Interviewer: The target is a G domain-containing protein from Capnocytophaga: MKVILIEGEENTGKSTLFRKILKELVERSNVKDEYVQDFWGFYEIEGKKVILNSFSDDSNIIEEFKEFYEKYKDKCDVLVTAIRPDDNNNKLREDMKKVYEQDKSEQEIVITLKKIRKKDKIEQDKYLEEKYDEFLLEWNKI

The starting minibinder is: QKYKIKIIYIYLRVVDKKGETFFMNIIEITIIDDDGNEETIIIVKYKGKIYIFYNPDDVNLLFQ

The two are predicted to dock like this:
Amino acid sequence: MKVILIEGEENTGKSTLFRKILKELVERSNVKDEYVQDFWGFYEIEGKKVILNSFSDDSNIIEEFKEFYEKYKDKCDVLVTAIRPDDNNNKLREDMKKVYEQDKSEQEIVITLKKIRKKDKIEQDKYLEEKYDEFLLEWNKI
Amino acid sequence: QKYKIKIIYIYLRVVDKKGETFFMNIIEITIIDDDGNEETIIIVKYKGKIYIFYNPDDVNLLFQ
């Protein structure tokens, strides 16, 4: 299984990037983007079977995601998941790594988000677009 | 005639128009016949209630 990590601290735009992925790559969406904060699911996108997970900030939610992941991992080509940064003693990062680490076929691809000091929506949208393009480059190699 | 059944489970954290957060579970069941015709049933658990839809866009009525 190939793994793409969307890595960042709280409020760095991980969930926003996942909502953009859901909007731009998933052919069918049941819920409008404006109502979705976070999600996980199993999808088929461009012939690839993928697990998407935007949750990363609560150990109980990560454990629930692990139960979902275990049901679908054997059918899955790609995992795209949010993850907390590689800081010392980051339990939430460790919890997420334990979900998938024994199933990865190669080193994870990491797309890192950082906090933007300016709250200008134009700059935030440009940063989001740059990170989405970075994700697409890796996605298109699969 | 044989049918194929696909079942997809989706878990969401959503924000309603009042800005309050809730969790939503979606089960999407697609029945595909030998000719490739698809029929879809969408079962949603939201705010302690279960809803059934036959059109994906109708799930958004829960946010009115």

Designer: Every structure and change in binding here is predicted, not measured.

Interviewer: The first candidate is K6E/I10Q, in the binder's first strand. Lys6 grazes target Glu44, and Ile10 rests on target Tyr43. How does predicted affinity change?

Designer: It rises, and this becomes the working design. Glu6 forms a salt bridge with target Arg28, despite the like charge of Glu44 nearby. Gln10 stays against Tyr43 and adds a hydrogen bond to it. Either polar contact could explain the gain.

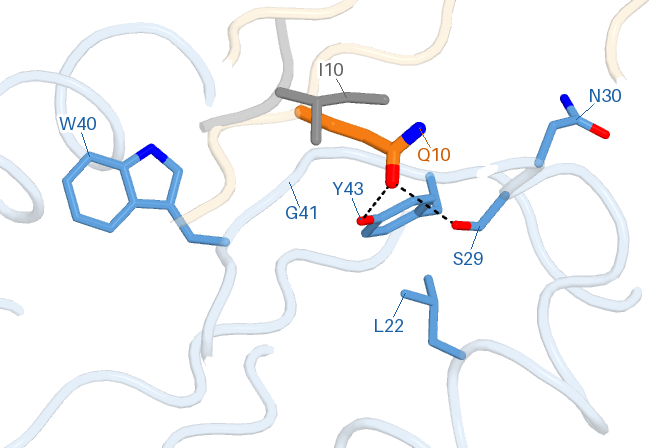
I10Q near target Asn30 and Tyr43, with the old side chain gray, the new one orange and target residues blue. The close-ups each come from a single predicted structure, whose polar contacts are dashed; a bond that most other predictions lack is treated as absent in the text.

Interviewer: In the binder's helix, Asp57 has no steady partner, while Phe63 lies against target Val31 and Tyr35. How does D57T/F63R affect the favourability of binding?

Designer: It goes down in the prediction, so neither swap stays. Thr57 finds no partner, Arg63 keeps only Tyr35, and binder Asn60 loses its hydrogen bond to target Asn30. A charge probably suits this hydrophobic patch poorly.

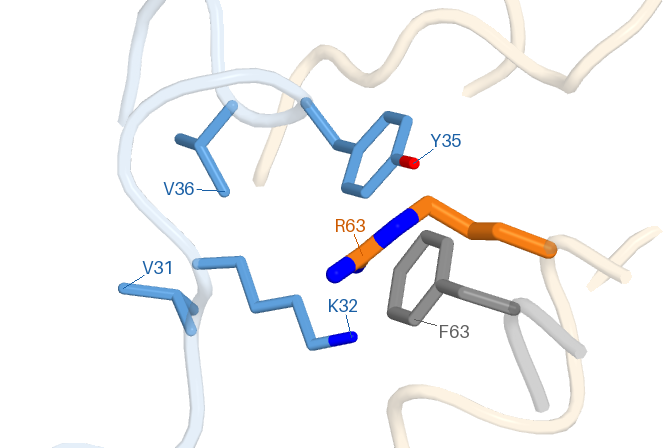
F63R beside target Val31, Lys32, Tyr35 and Val36.

Interviewer: If F63W alone put a larger ring on that patch, would the complex be more or less stable?

Designer: Far less stable, as modelled. Trp63 still meets target Val31 and Tyr35, so the contacts don't explain it. Its bulk may fit awkwardly.

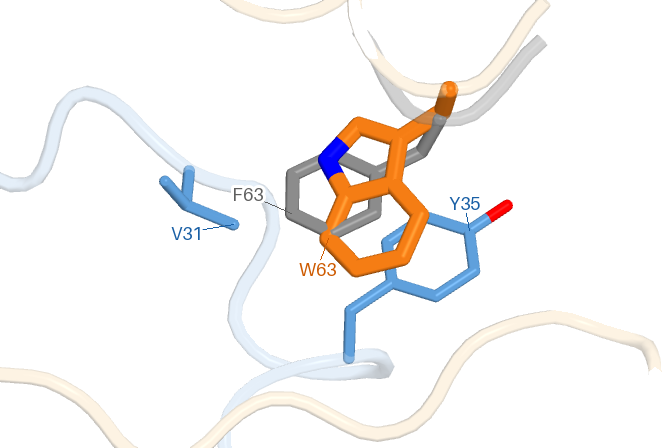
F63W with target Val31 and Tyr35.

Interviewer: In the first strand, binder Tyr9 touches target Phe68 and Tyr72, and binder Leu12 touches target Val31, Val36 and Phe39. Should Y9F/L12V enhance or reduce affinity?

Designer: It is expected to reduce it greatly. Phe9 preserves the tyrosine's contacts, but Val12 no longer reaches Val31. I suspect the shorter side chain, though the swaps aren't separated.

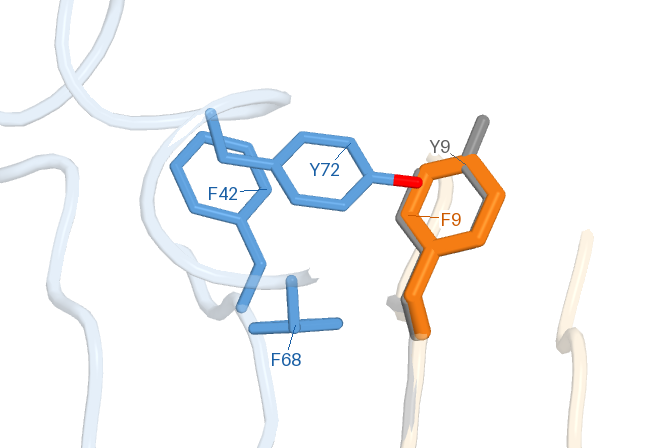
Y9F among target Phe42, Phe68 and Tyr72.

Interviewer: What happens to predicted affinity with just D57T, at the helix position lacking a partner?

Designer: It holds steady, and Asp57 stays. Thr57 only brushes target Asn30. That points to F63R as the likely cost in the earlier pair.

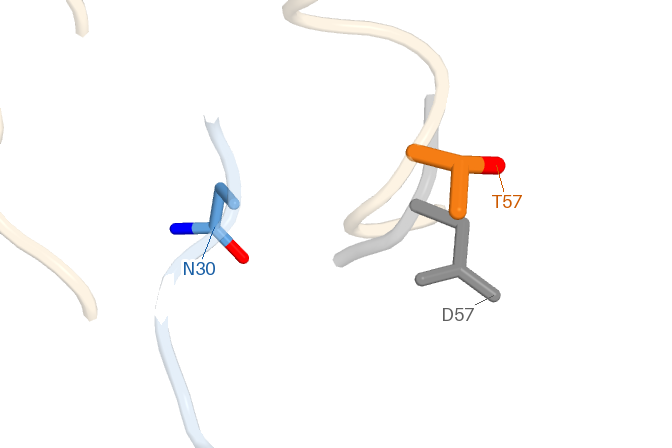
D57T near target Asn30.

Interviewer: Binder Arg13, in the first strand, lies against target Gln37, Asp38 and Phe55, with a salt bridge to Asp38. How favourable is binding when R13K/F63K replaces both it and the helix ring on target Val31 and Tyr35?

Designer: Less favourable, by prediction. Lys13 loses the salt bridge, Lys63 loses Val31, and binder Asn60 loses both hydrogen bonds to the target backbone. A charge at 63 may again be unsettling the helix's contacts.

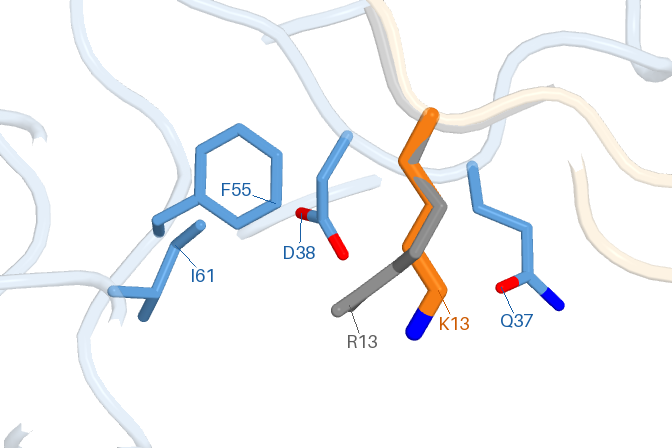
R13K with target Gln37, Asp38, Phe55 and Ile61.

Interviewer: Pro56, in the binder's helix, scarcely reaches target Asn30. Would P56E make the complex more or less stable?

Designer: About equally stable in the model, so it isn't adopted. Glu56 gains a salt bridge to target Arg28, but binder Glu6 and Glu28 already pair with that arginine, so another acid may add little.

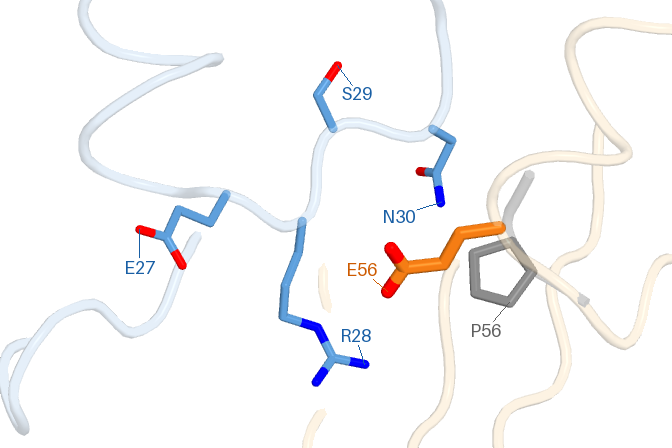
P56E beside target Arg28 and Asn30.

Interviewer: Q10L/L12K replaces the glutamine bonded to target Tyr43 and the leucine on target Val31, Val36 and Phe39. Is that enhancing or reducing?

Designer: Strongly reducing, the prediction says. Leu10 touches Tyr43 without the hydrogen bond, and Lys12 loses Val31. Placing a charge among hydrophobic residues is probably costly, though both swaps could contribute.

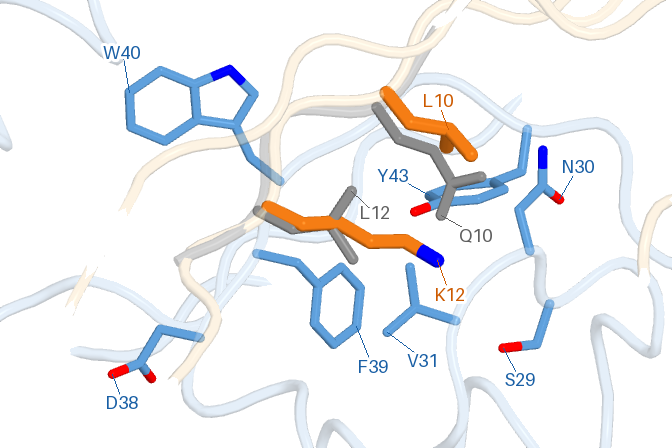
Q10L/L12K with target Val31, Phe39 and Tyr43.

Interviewer: L12A/K17T changes that same leucine and a loop lysine that skims target Tyr35. Describe the change in predicted affinity.

Designer: It falls. Ala12 makes only glancing contact with target Val36, Asp38 and Phe39, and Thr17 has no steady partner. Alanine likely leaves the hydrophobic patch underfilled.

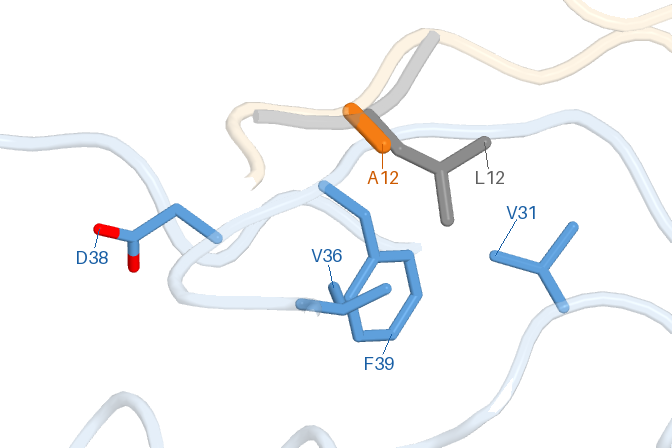
L12A among target Val31, Val36, Asp38 and Phe39.

Interviewer: Asn60, in the binder's helix, hydrogen-bonds to the backbone of target Asn30 and Lys32. What does N60F do to the favourability of binding?

Designer: Computed favourability drops sharply. Phe60 settles against target Val31 and Tyr35, but its ring cannot make those hydrogen bonds. Hydrophobic contact apparently doesn't replace them.

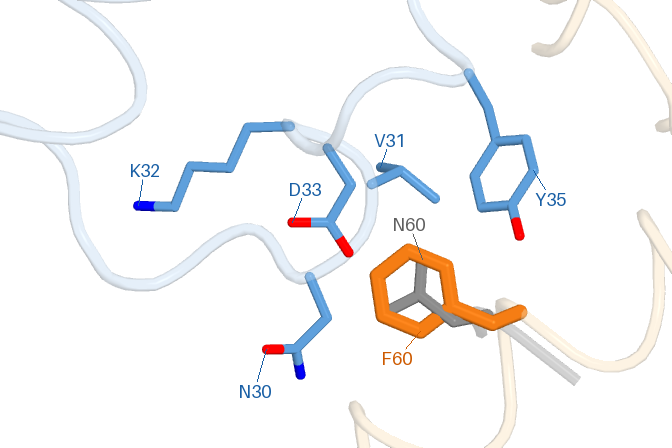
N60F near target Asn30, Val31, Lys32 and Tyr35.

Interviewer: Tyr11, in the binder's first strand, leans on target Trp40 and Phe55. Would the complex be more or less stable with Y11R?

Designer: Modelled stability is about equal, and Tyr11 stays. Arg11 keeps the packing and backbone hydrogen bond with Trp40, loses Phe55 and gains a salt bridge to target Glu64. The gain and loss may cancel.

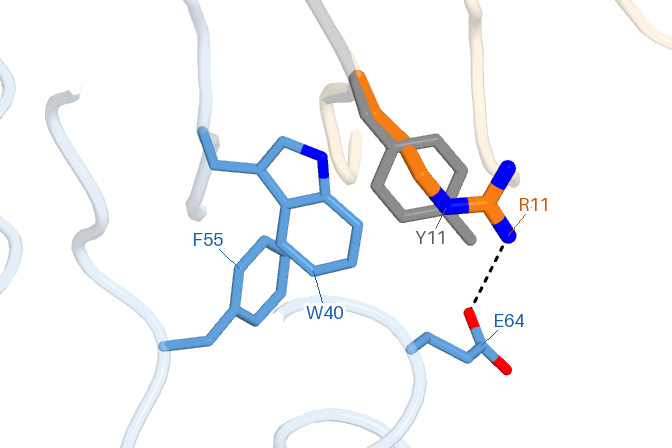
Y11R with target Trp40, Phe55 and Glu64.

Interviewer: F63S puts serine where the helix ring meets target Val31 and Tyr35. Should that enhance or reduce affinity?

Designer: A large reduction is expected. Ser63 hardly reaches Tyr35, and binder Asn60 loses its hold on target Asn30 and Val31. Serine seems too small and polar to cover the patch or support its neighbour.

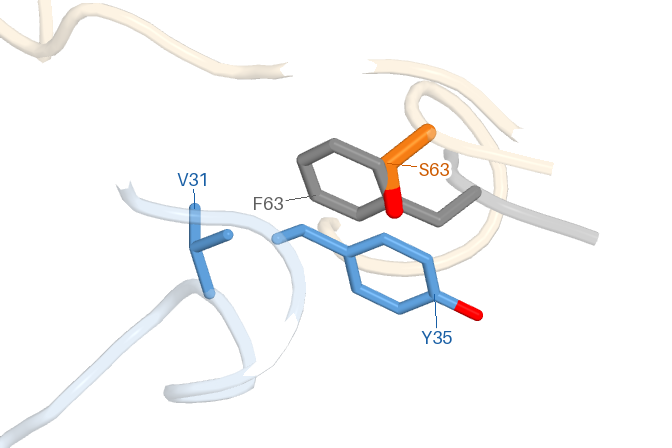
F63S beside target Val31 and Tyr35.

Interviewer: How does predicted affinity respond to R13K alone, at the arginine paired with target Asp38?

Designer: It barely moves, and Arg13 stays. Lys13 loses the salt bridge but keeps the backbone bonds to target Gln37 and Asp38, along with the packing. The bridge therefore looks dispensable, which implicates F63K in the earlier pair.

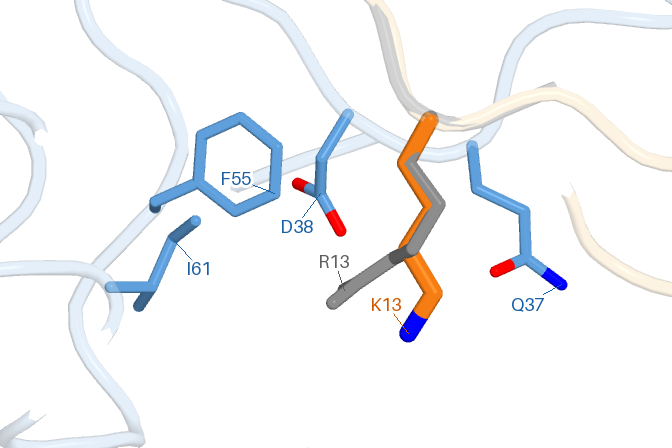
R13K near target Gln37, Asp38 and Phe55.

Interviewer: L12Y/R13V changes that arginine and the leucine on target Val31, Val36 and Phe39. Does binding become more or less favourable?

Designer: Less favourable, as computed. Tyr12 keeps all three contacts and hydrogen-bonds to target Tyr43. Val13 keeps the backbone bonds but loses its side-chain contact with target Asp38, while binder Ile8 loses target Arg28 and Tyr43. Crowding by tyrosine or valine's short reach could be responsible.

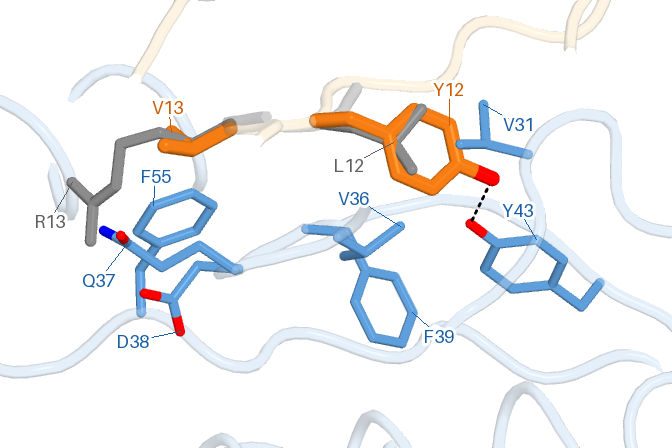
L12Y/R13V with target Val31, Val36, Asp38, Phe39 and Tyr43.

Interviewer: Binder Glu28, in the second strand, pairs with target Arg28 and hydrogen-bonds to target Asn30. If E28R/F63L replaced it and the ring on target Val31 and Tyr35, how stable would the complex be?

Designer: About as stable, in the prediction, so the working design is unchanged. The new arginine sits against target Arg28 despite their like charges and still bonds to Asn30. Leu63 touches only Tyr35. Leucine may be an adequate hydrophobic substitute, although the swaps could be offsetting each other.

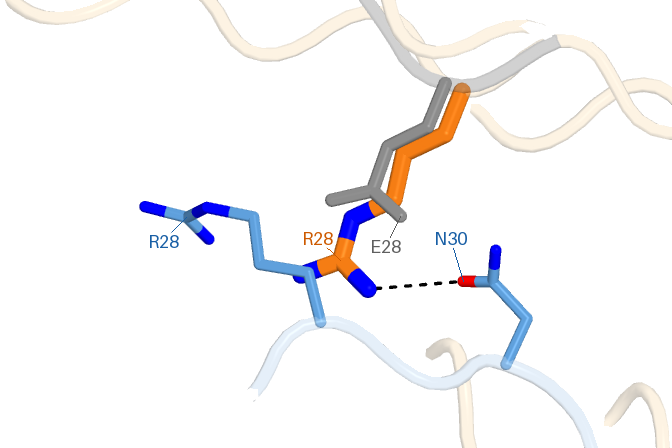
Binder E28R beside target Arg28 and Asn30.

Interviewer: Binder Tyr9 has a backbone hydrogen bond with target Phe42 and rests on target Phe68 and Tyr72. Is Y9P enhancing or reducing?

Designer: It is expected to enhance affinity, and it joins the working design. Pro9 keeps those contacts and also nestles against Phe42. Proline often disrupts strands because it lacks a backbone NH, but its carbonyl can still accept a hydrogen bond. Its compact, rigid ring may suit this aromatic cluster.

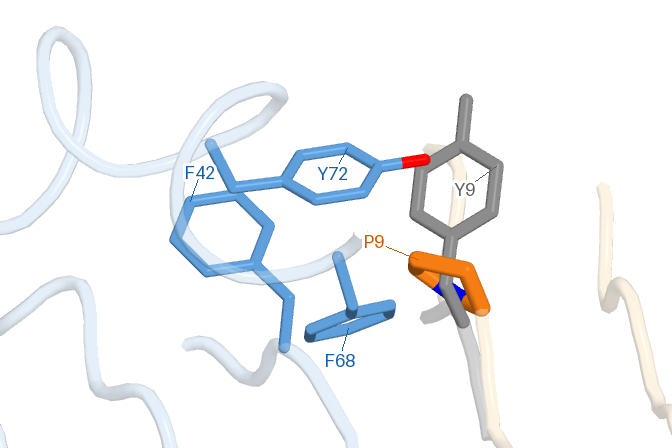
Y9P among target Phe42, Phe68 and Tyr72.

Interviewer: In the same strand, binder Ile8 contacts target Arg28 and Tyr43, and binder Val14 contacts target Tyr35. What does I8G/V14I do to predicted affinity?

Designer: It falls steeply, so both swaps are dropped. Ile14 adds target Val36. Gly8 makes a backbone bond with target Phe42 but loses the isoleucine's contacts, and binder Pro9 loses its packing against Phe42. Glycine's missing side chain and flexibility are plausible causes, though it isn't tested alone.

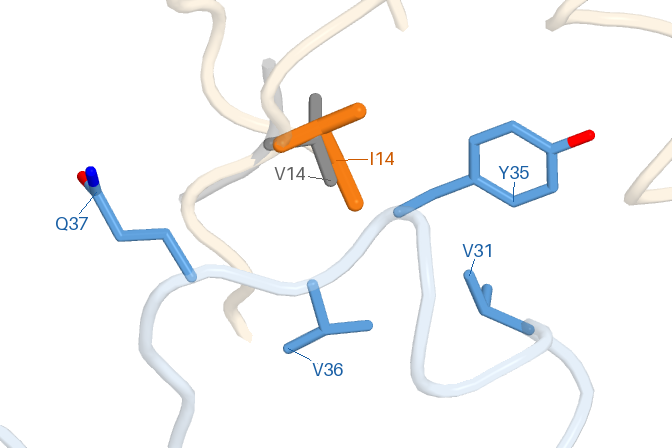
V14I near target Val31, Tyr35, Val36 and Gln37.

Interviewer: Which design is best overall?

Designer: The one carrying K6E/Y9P/I10Q, predicted to bind far better than the start: QKYKIEIIPQYLRVVDKKGETFFMNIIEITIIDDDGNEETIIIVKYKGKIYIFYNPDDVNLLFQ

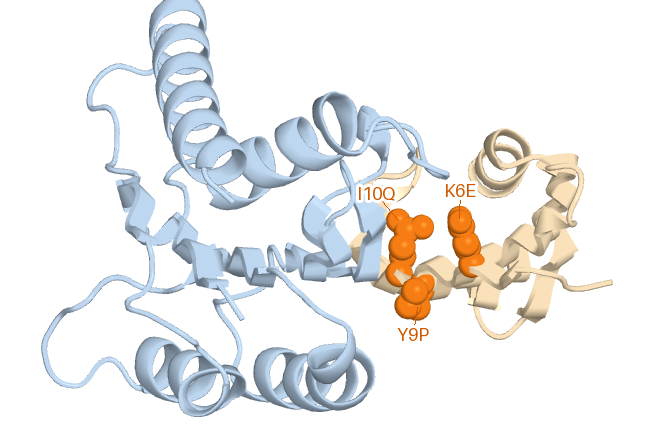
The final complex, with the target pale blue, the binder pale orange and side chains that differ from the start as orange spheres.

Interviewer: What does this target want from a binder?

Designer: The predictions favor a binder strand, from positions 9 to 15, that pairs with the target backbone between Tyr35 and Phe42. Along it, they favor proline at 9 against the target's aromatic cluster. Judging from paired swaps, they also favor isoleucine at 8, leucine at 12, and glutamate at 6 together with glutamine at 10, although the Glu6 salt bridge is absent from the final model. Positions 11 and 13 tolerate arginine and lysine respectively.

In the binder's helix, the predictions favor Asn60 for its hydrogen bonds to the target backbone, and phenylalanine, or possibly leucine, at 63. They argue against phenylalanine at 60, against tryptophan, serine or a positive charge at 63, and probably against glycine at 8 or shrinking, enlarging or charging Leu12. Well-fitted hydrophobic side chains and hydrogen bonds to the backbone appear to matter more than any single salt bridge.